# Shaping a minibinder for a STAS/SEC14 domain

Our target was a STAS/SEC14 domain-containing protein from Eisenbacteria bacterium, possibly a single domain of the full protein. The site was a mostly helical surface, where nonpolar and aromatic side chains lay among charged ones.

Here is the target sequence: MPVTYALVGPLLKLDLEGHYRPKDIVAQFLAGLADPSCPNRVALLLDVTRSESLETRAPHEIRRIAQFLGPYHARIGGRCAVVARTDVHFGLSKMGSVYSEAVGVRAAVFRDCKSALDWLGVQSEV

We began with this helical minibinder of 90 residues: VNRKLLRQLRRARRKLDRKGWFYLLFLAAPGEEEIDRIARFFAKVEEVIDEAEEDEDDDDDEDLNKELKEALKLSEKYAKKLKKVIKKAQ

Predicted starting complex, target first:
Amino acid sequence: MPVTYALVGPLLKLDLEGHYRPKDIVAQFLAGLADPSCPNRVALLLDVTRSESLETRAPHEIRRIAQFLGPYHARIGGRCAVVARTDVHFGLSKMGSVYSEAVGVRAAVFRDCKSALDWLGVQSEV
Amino acid sequence: VNRKLLRQLRRARRKLDRKGWFYLLFLAAPGEEEIDRIARFFAKVEEVIDEAEEDEDDDDDEDLNKELKEALKLSEKYAKKLKKVIKKAQ
Repeated sequence: MPVTYALVGPLLKLDLEGHYRPKDIVAQFLAGLADPSCPNRVALLLDVTRSESLETRAPHEIRRIAQFLGPYHARIGGRCAVVARTDVHFGLSKMGSVYSEAVGVRAAVFRDCKSALDWLGVQSEV
Repeated sequence: VNRKLLRQLRRARRKLDRKGWFYLLFLAAPGEEEIDRIARFFAKVEEVIDEAEEDEDDDDDEDLNKELKEALKLSEKYAKKLKKVIKKAQ
């Protein structure tokens, strides 16, 4: 599957790999929230480092994905961390963070997972 | 709202859409501050278009028509930058 989720304690991590559609992100996010082991409040992390789809997104598509998170503001503690390695992924994710501000979600973009976890306040275990 | 201005702004958005973003973000605007400025420009263009589409029947909305003109001028500025960056990269 090109988009997958993992739950590790309070962390809901989505891995966006290869070729996928925006609805695949939505489906996996919702599956993670519906998982019986999911706490009522999660620290949300999106790892786009292996994405082959993000760089093809138009600005309005990025807006749509960012605005989807708005209704789930409380479930994600009002924050979303994005891990992006290339300059293109980083810039496009920063664009998403501007759009997410309008729906009450504070998104921050990092070049590595450890920095993202530190910002979310989640301890990284092997 | 001035429907000709709205149509022009939609066209300008399409010219900058998808193919141009890579070059604008990383070849013309190398710093994080400039990335943020470009991202806010696109967010503003989308907001102005959305507002104009909701107000399409009110030709006398001077404030929204002014916003359309300003957004269009800025879009043309970035389109020129994009052309220069693409030429340099080839």

All the structures and effects on binding were computed rather than measured, so any of them may be mistaken. The starting design could not be placed reliably on the target. Each mutant was made from, and compared with, the best design up to that point, which I'll call the parent sequence.

## 1. F22H/F26L/D50E

F22H/F26L/D50E was computed to be roughly neutral. Two phenylalanines in the binder's second helix became histidine and leucine, and an aspartate in its third helix became the longer glutamate. Neither design had a dependable position on the target, so we had no contacts to compare. The parent sequence stayed.

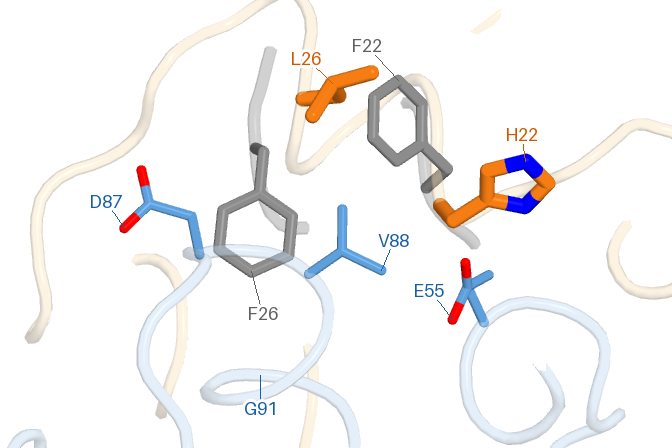
F22H and F26L are shown near target Glu55, Asp87, Val88 and Gly91, with old side chains in gray, new ones in orange and target residues in blue. Throughout, dashed lines are the polar contacts of just the one model drawn; the text follows the consensus of the predictions, so the two can differ.

## 2. F26R

With F26R, the computed outcome was again essentially unchanged. Trading an aromatic ring for a flexible, positively charged side chain was a big chemical step, but the binder's placement remained uncertain. A tie between two such designs said little about what position 26 preferred, and Phe26 was retained.

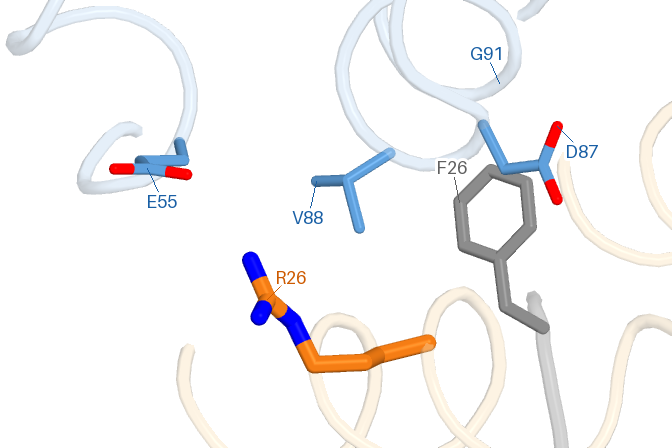
F26R is shown with target Glu55, Asp87, Val88 and Gly91.

## 3. A39K

A39K was computed to be unfavorable. It put a long, charged lysine where the binder's third helix had carried only a methyl group. The extra bulk or charge may have been unwelcome, though there were no trustworthy contacts to confirm that. We kept Ala39.

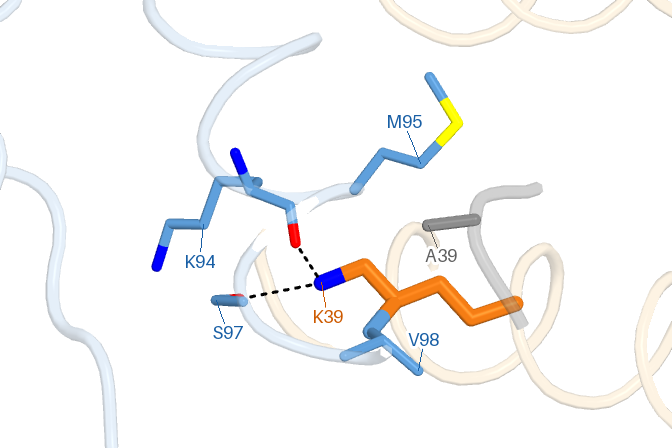
A39K appears beside target Lys94, Met95, Ser97 and Val98.

## 4. K66E

The mutation K66E made no appreciable computed difference. It reversed a charge in the binder's fourth helix, left the docking unresolved, and was not carried forward.

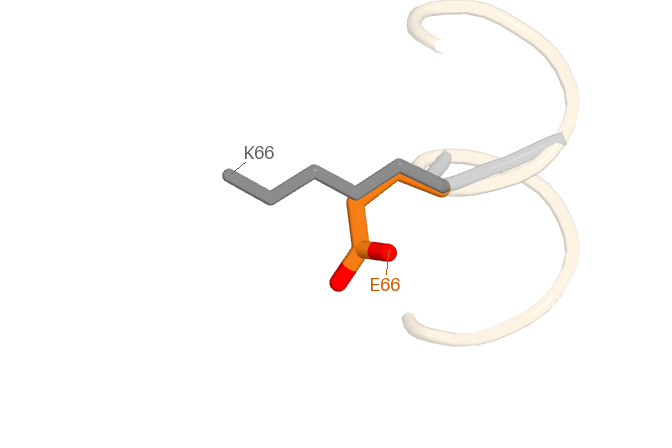
K66E is shown with the old binder laid onto the new pose and no target residue near enough to draw.

## 5. R40K/F42L/D50N

Together, R40K/F42L/D50N were computed to be unfavorable. Within the binder's third helix, they exchanged one positive residue for another, removed an aromatic ring and neutralized an acid. Without a credible complex or separate single mutants, we could not assign the loss, and all three were dropped.

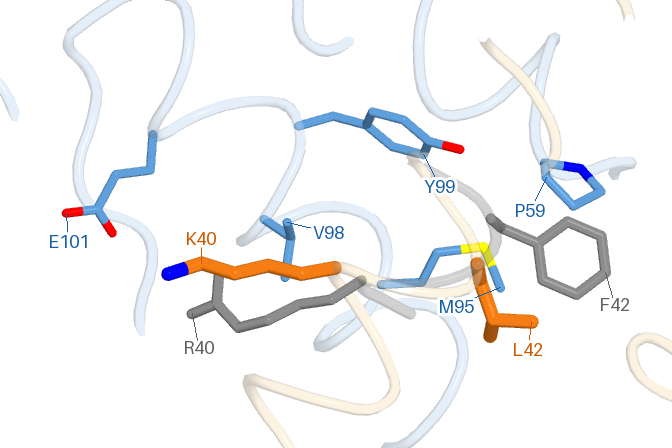
F42L and R40K are drawn with target Pro59, Met95, Val98, Tyr99 and Glu101.

## 6. A43I

A43I was computed to be about level with the parent sequence. A larger hydrophobic side chain can help when it has a surface to settle against, but adding one to the third helix did not establish a definite binding mode here. Alanine stayed.

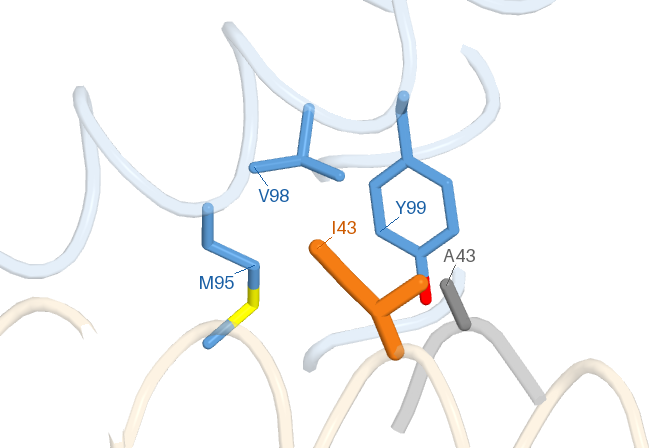
A43I is shown alongside target Met95, Val98 and Tyr99.

## 7. I35F

For I35F, the computed effect was unfavorable. This third-helix position remained hydrophobic, so the larger, flatter shape of phenylalanine may have been the difficulty. That was only an inference, since neither design docked convincingly, and we kept Ile35.

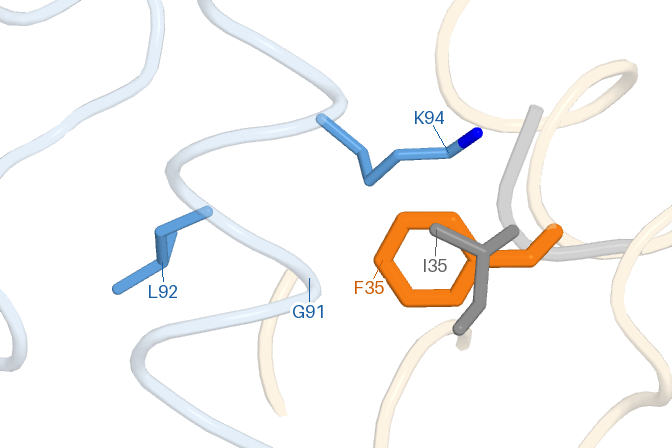
I35F appears with target Gly91, Leu92 and Lys94.

## 8. L25F/E32R/R40H

The mutant L25F/E32R/R40H was computed to be unfavorable. It enlarged a hydrophobic residue in the binder's second helix, while the third helix had an acid turned into a base and an arginine replaced by mostly neutral histidine. No reliable contacts were available to explain the result, and the starting design remained the parent sequence.

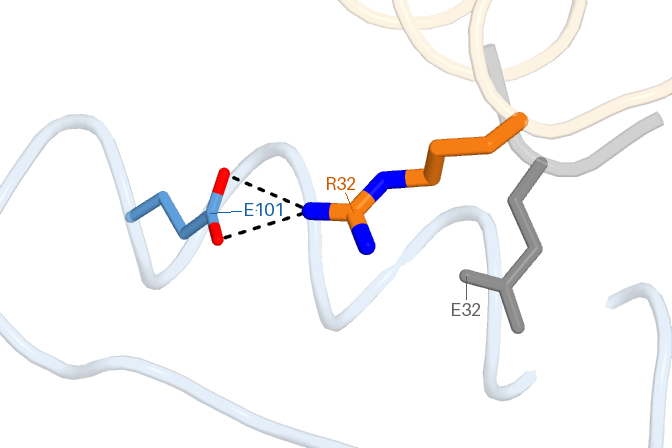
E32R is shown near target Glu101, with the old binder laid onto the new pose.

## 9. E46D

E46D was computed to be strongly favorable. The binder now took up a well-defined position, in which Asp46, on its third helix, rested against target Arg63 and formed a hydrogen bond with target Tyr99.

Notice how small the change was: the same negative charge, on a side chain shorter by one methylene group. A carboxylate suits a spot beside a positive arginine and a tyrosine hydroxyl, and the less flexible aspartate plausibly held it at a better distance than glutamate could. This mutant became the parent sequence.

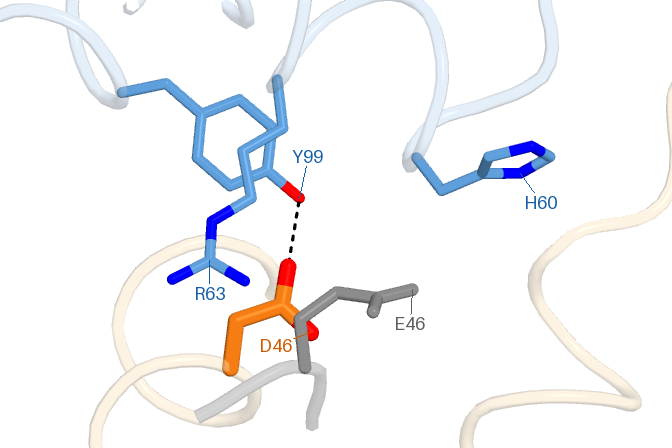
E46D is drawn with target His60, Arg63 and Tyr99.

## 10. A39E

A39E was computed to be strongly unfavorable. In the parent sequence, binder Ala39 had nestled against target Met95 and Val98. With glutamate there, the defined binding mode disappeared.

Recall that lysine had also been unfavorable at this position. Since long side chains of either charge fared poorly, the likely explanation was a close, nonpolar fit with little room for bulk or buried charge. Ala39 stayed.

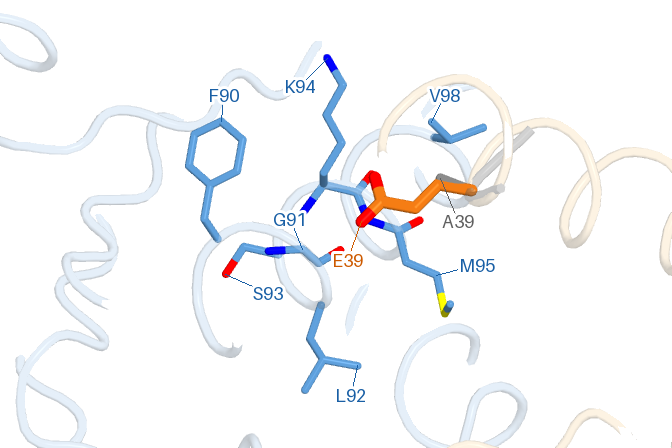
A39E is shown laid onto the earlier design's pose, among target residues including Gly91, Lys94, Met95 and Val98.

## 11. R13D

For R13D, the computed result was strongly unfavorable. Arg13, in the binder's first helix, had only grazed target Pro59, His60 and Tyr99, yet the mutant could no longer be placed with confidence.

Such light contacts did not explain so large a loss. Reversing the charge may have disturbed the local electrostatics, or aspartate, a poor helix former, may have weakened the helix. We kept the arginine.

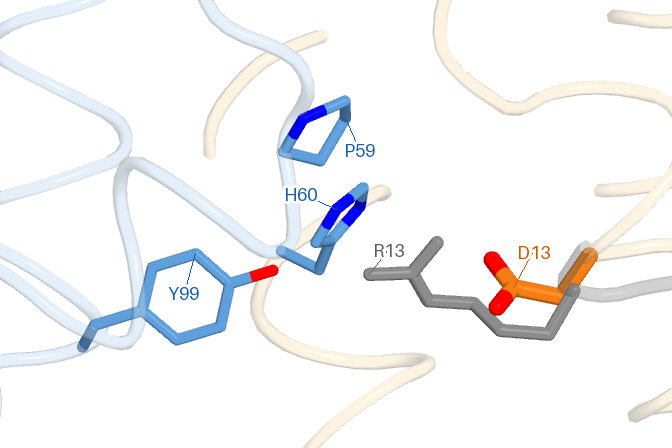
R13D appears beside target Pro59, His60 and Tyr99.

## 12. D17T/F22M/E32D

The combination D17T/F22M/E32D was computed to be highly unfavorable. In the binder's first helix, Asp17 had lain against target His60 and hydrogen-bonded to its side chain and backbone, whereas Thr17 touched target Pro59 instead. Binder Met22 preserved the phenylalanine's contact with target Leu92 and also reached Met95.

Binder Asp32, like the glutamate before it, leaned on target Phe90. It gained a salt bridge to target Arg111 but also sat near the negative charge of target Asp87. Elsewhere, binder Arg40 lost its salt bridge to target Glu101. Repulsion and lost polar contacts may have outweighed the gains, though no single mutation could be blamed. The parent sequence stood.

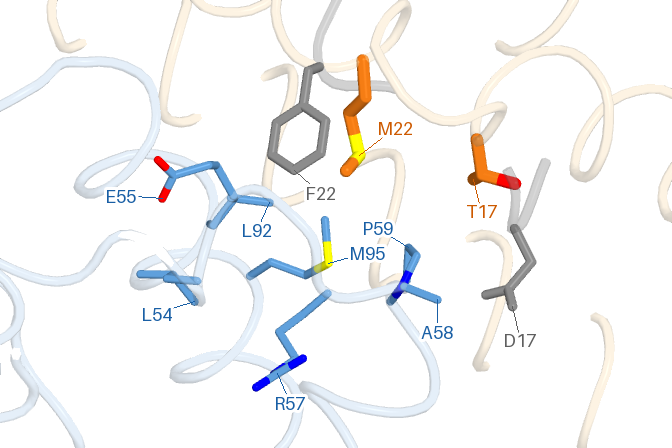
F22M and D17T are shown with target residues including Glu55, Pro59, Leu92 and Met95.

## 13. D46N

D46N was computed to be strongly unfavorable. Where binder Asp46 had engaged target Arg63 and Tyr99, asparagine left us without a reliable complex.

This was an instructive comparison, because asparagine is nearly the same size as aspartate and can still form hydrogen bonds. Glutamate had offered the charge with extra length, and asparagine the length without the charge. The position appeared to need both a short reach and a negative charge, so Asp46 stayed.

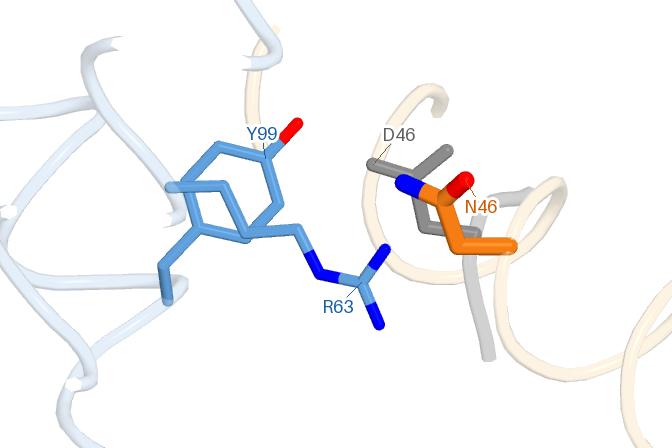
D46N is drawn with target Arg63 and Tyr99.

## 14. D17N/F22Y/F26I

With D17N/F22Y/F26I, the computed change was unfavorable by a wide margin. Binder Asn17 still hydrogen-bonded to target His60 but lost the backbone bond and the packing there. Binder Tyr22 kept contact with target Leu92 and added Pro59. At binder position 26, phenylalanine had covered target Asp87, Val88 and Gly91, while isoleucine met Gly91 and Leu92. Binder Tyr23 also came to rest on target Glu55.

So new contacts did not guarantee a better prediction. A flat ring may have covered the surface around the target's glycine better than a branched side chain did, but that effect was not isolated. None of these mutations was kept.

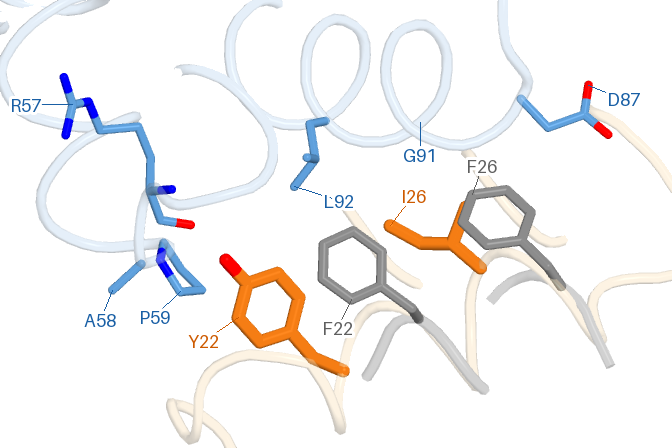
F22Y and F26I appear with target residues including Pro59, Asp87, Gly91 and Leu92, with the old binder laid onto the new pose.

## 15. D17T/L27K/A43V

D17T/L27K/A43V was computed to be highly favorable. Binder Thr17 gave up the aspartate's hydrogen bonds to target His60 and settled against Pro59. In the binder's second helix, Leu27 had made no consistent contact, but Lys27 lay against target Val88, presumably using the hydrocarbon part of its side chain. Binder Val43 kept the alanine's contact with target Tyr99 and extended to Val98.

Other residues joined in: binder Phe22 now reached target Pro59, and binder Tyr23 met target Glu55 and Leu92. Broader packing plausibly repaid the lost hydrogen bonds, but the credit belonged to the group. After all, D17T had also appeared in a highly unfavorable mutant, and isoleucine at position 43 had been neutral before the binder had a settled position. All three mutations entered the parent sequence.

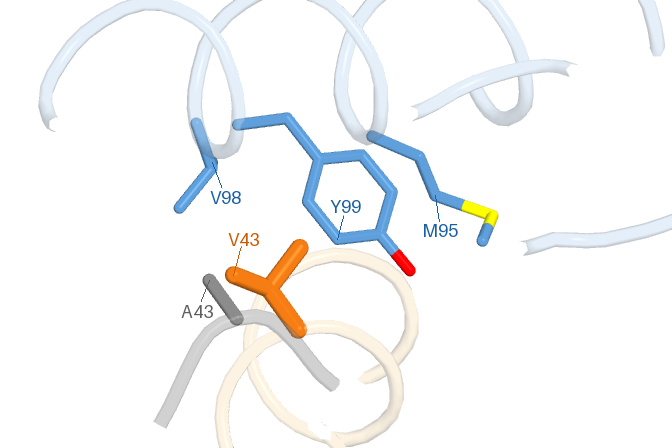
A43V is shown with target Met95, Val98 and Tyr99.

## 16. F26Y/E32D/R40N

The mutant F26Y/E32D/R40N was computed to be strongly unfavorable. Binder Tyr26 retained the phenylalanine's contacts with target Gly91 and Leu92 but exchanged Met95 for Val88. Binder Asp32 kept both the packing against target Phe90 and the salt bridge to Arg111. Binder Arg40 had lain across target Val98 and paired with Glu101, whereas the short, neutral Asn40 merely brushed Val98.

New contacts from binder Asp36 to target Lys94 and from binder Val43 to target Met95 did not compensate. Losing the arginine's reach and charge was a plausible cause, although the other mutations could have contributed. We kept the parent sequence.

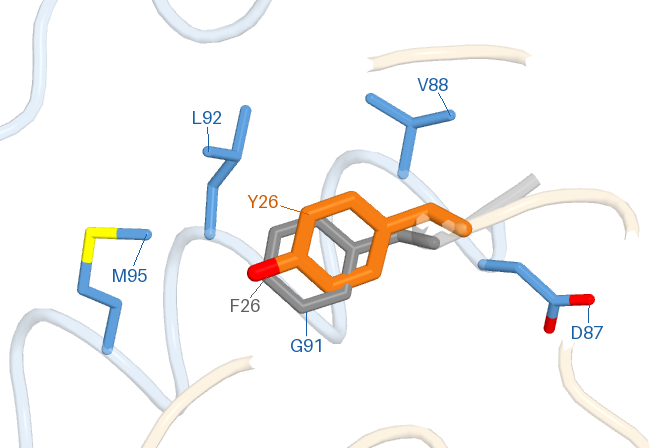
F26Y is drawn with target Asp87, Val88, Gly91, Leu92 and Met95.

## The resulting design

The best design overall was mutant 15, which carried D17T/L27K/A43V/E46D relative to the start. It was computed to be far more favorable than the starting design, and its interface was predicted with confidence.

Here is its sequence: VNRKLLRQLRRARRKLTRKGWFYLLFKAAPGEEEIDRIARFFVKVDEVIDEAEEDEDDDDDEDLNKELKEALKLSEKYAKKLKKVIKKAQ

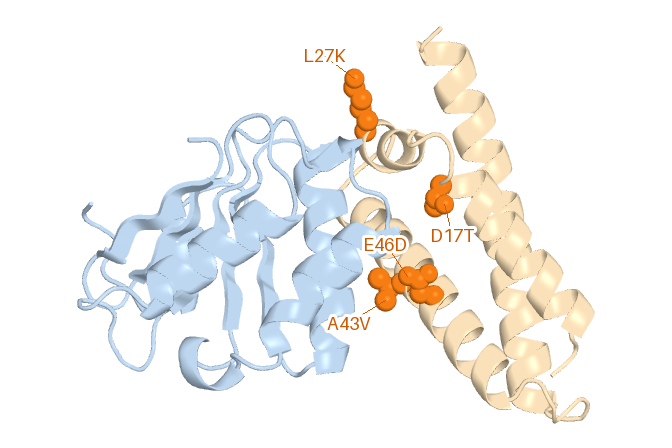
The whole final complex is shown with the target in pale blue, the binder in pale orange and the side chains that differ from the start as orange spheres.

## What this target wanted from a binder

So what did the predictions favor? The clearest preference was for a short, negatively charged side chain at binder position 46, beside target Tyr99 and Arg63. They also favored a small residue at binder position 39, where alanine ended up against target Lys94 and Met95, and arginine over aspartate at binder position 13. Each of these preferences rested on single mutations.

The remaining lessons came mostly from grouped mutations and the modelled interface, so they were less certain. The binder's aromatic Phe22, Tyr23, Phe26 and Phe42 covered the nonpolar patch around target Leu92 and Met95. Its Thr17, Lys27, Ile35 and Val43 extended that packing to target Pro59, Val88, Phe90 and Val98, respectively. Around this core, binder Glu32, Asp36, Arg40 and Asp50 formed salt bridges with target Arg111, Lys94, Glu101 and Arg63, in that order.

On the binder, the predictions argued against lengthening or neutralizing Asp46, putting a long charged residue at position 39, or placing aspartate at 13. More tentatively, they discouraged phenylalanine at 35 and replacing Phe22, Phe26, Glu32 or Arg40. They favored a closely fitted hydrophobic face, bordered by complementary charges on side chains of suitable length.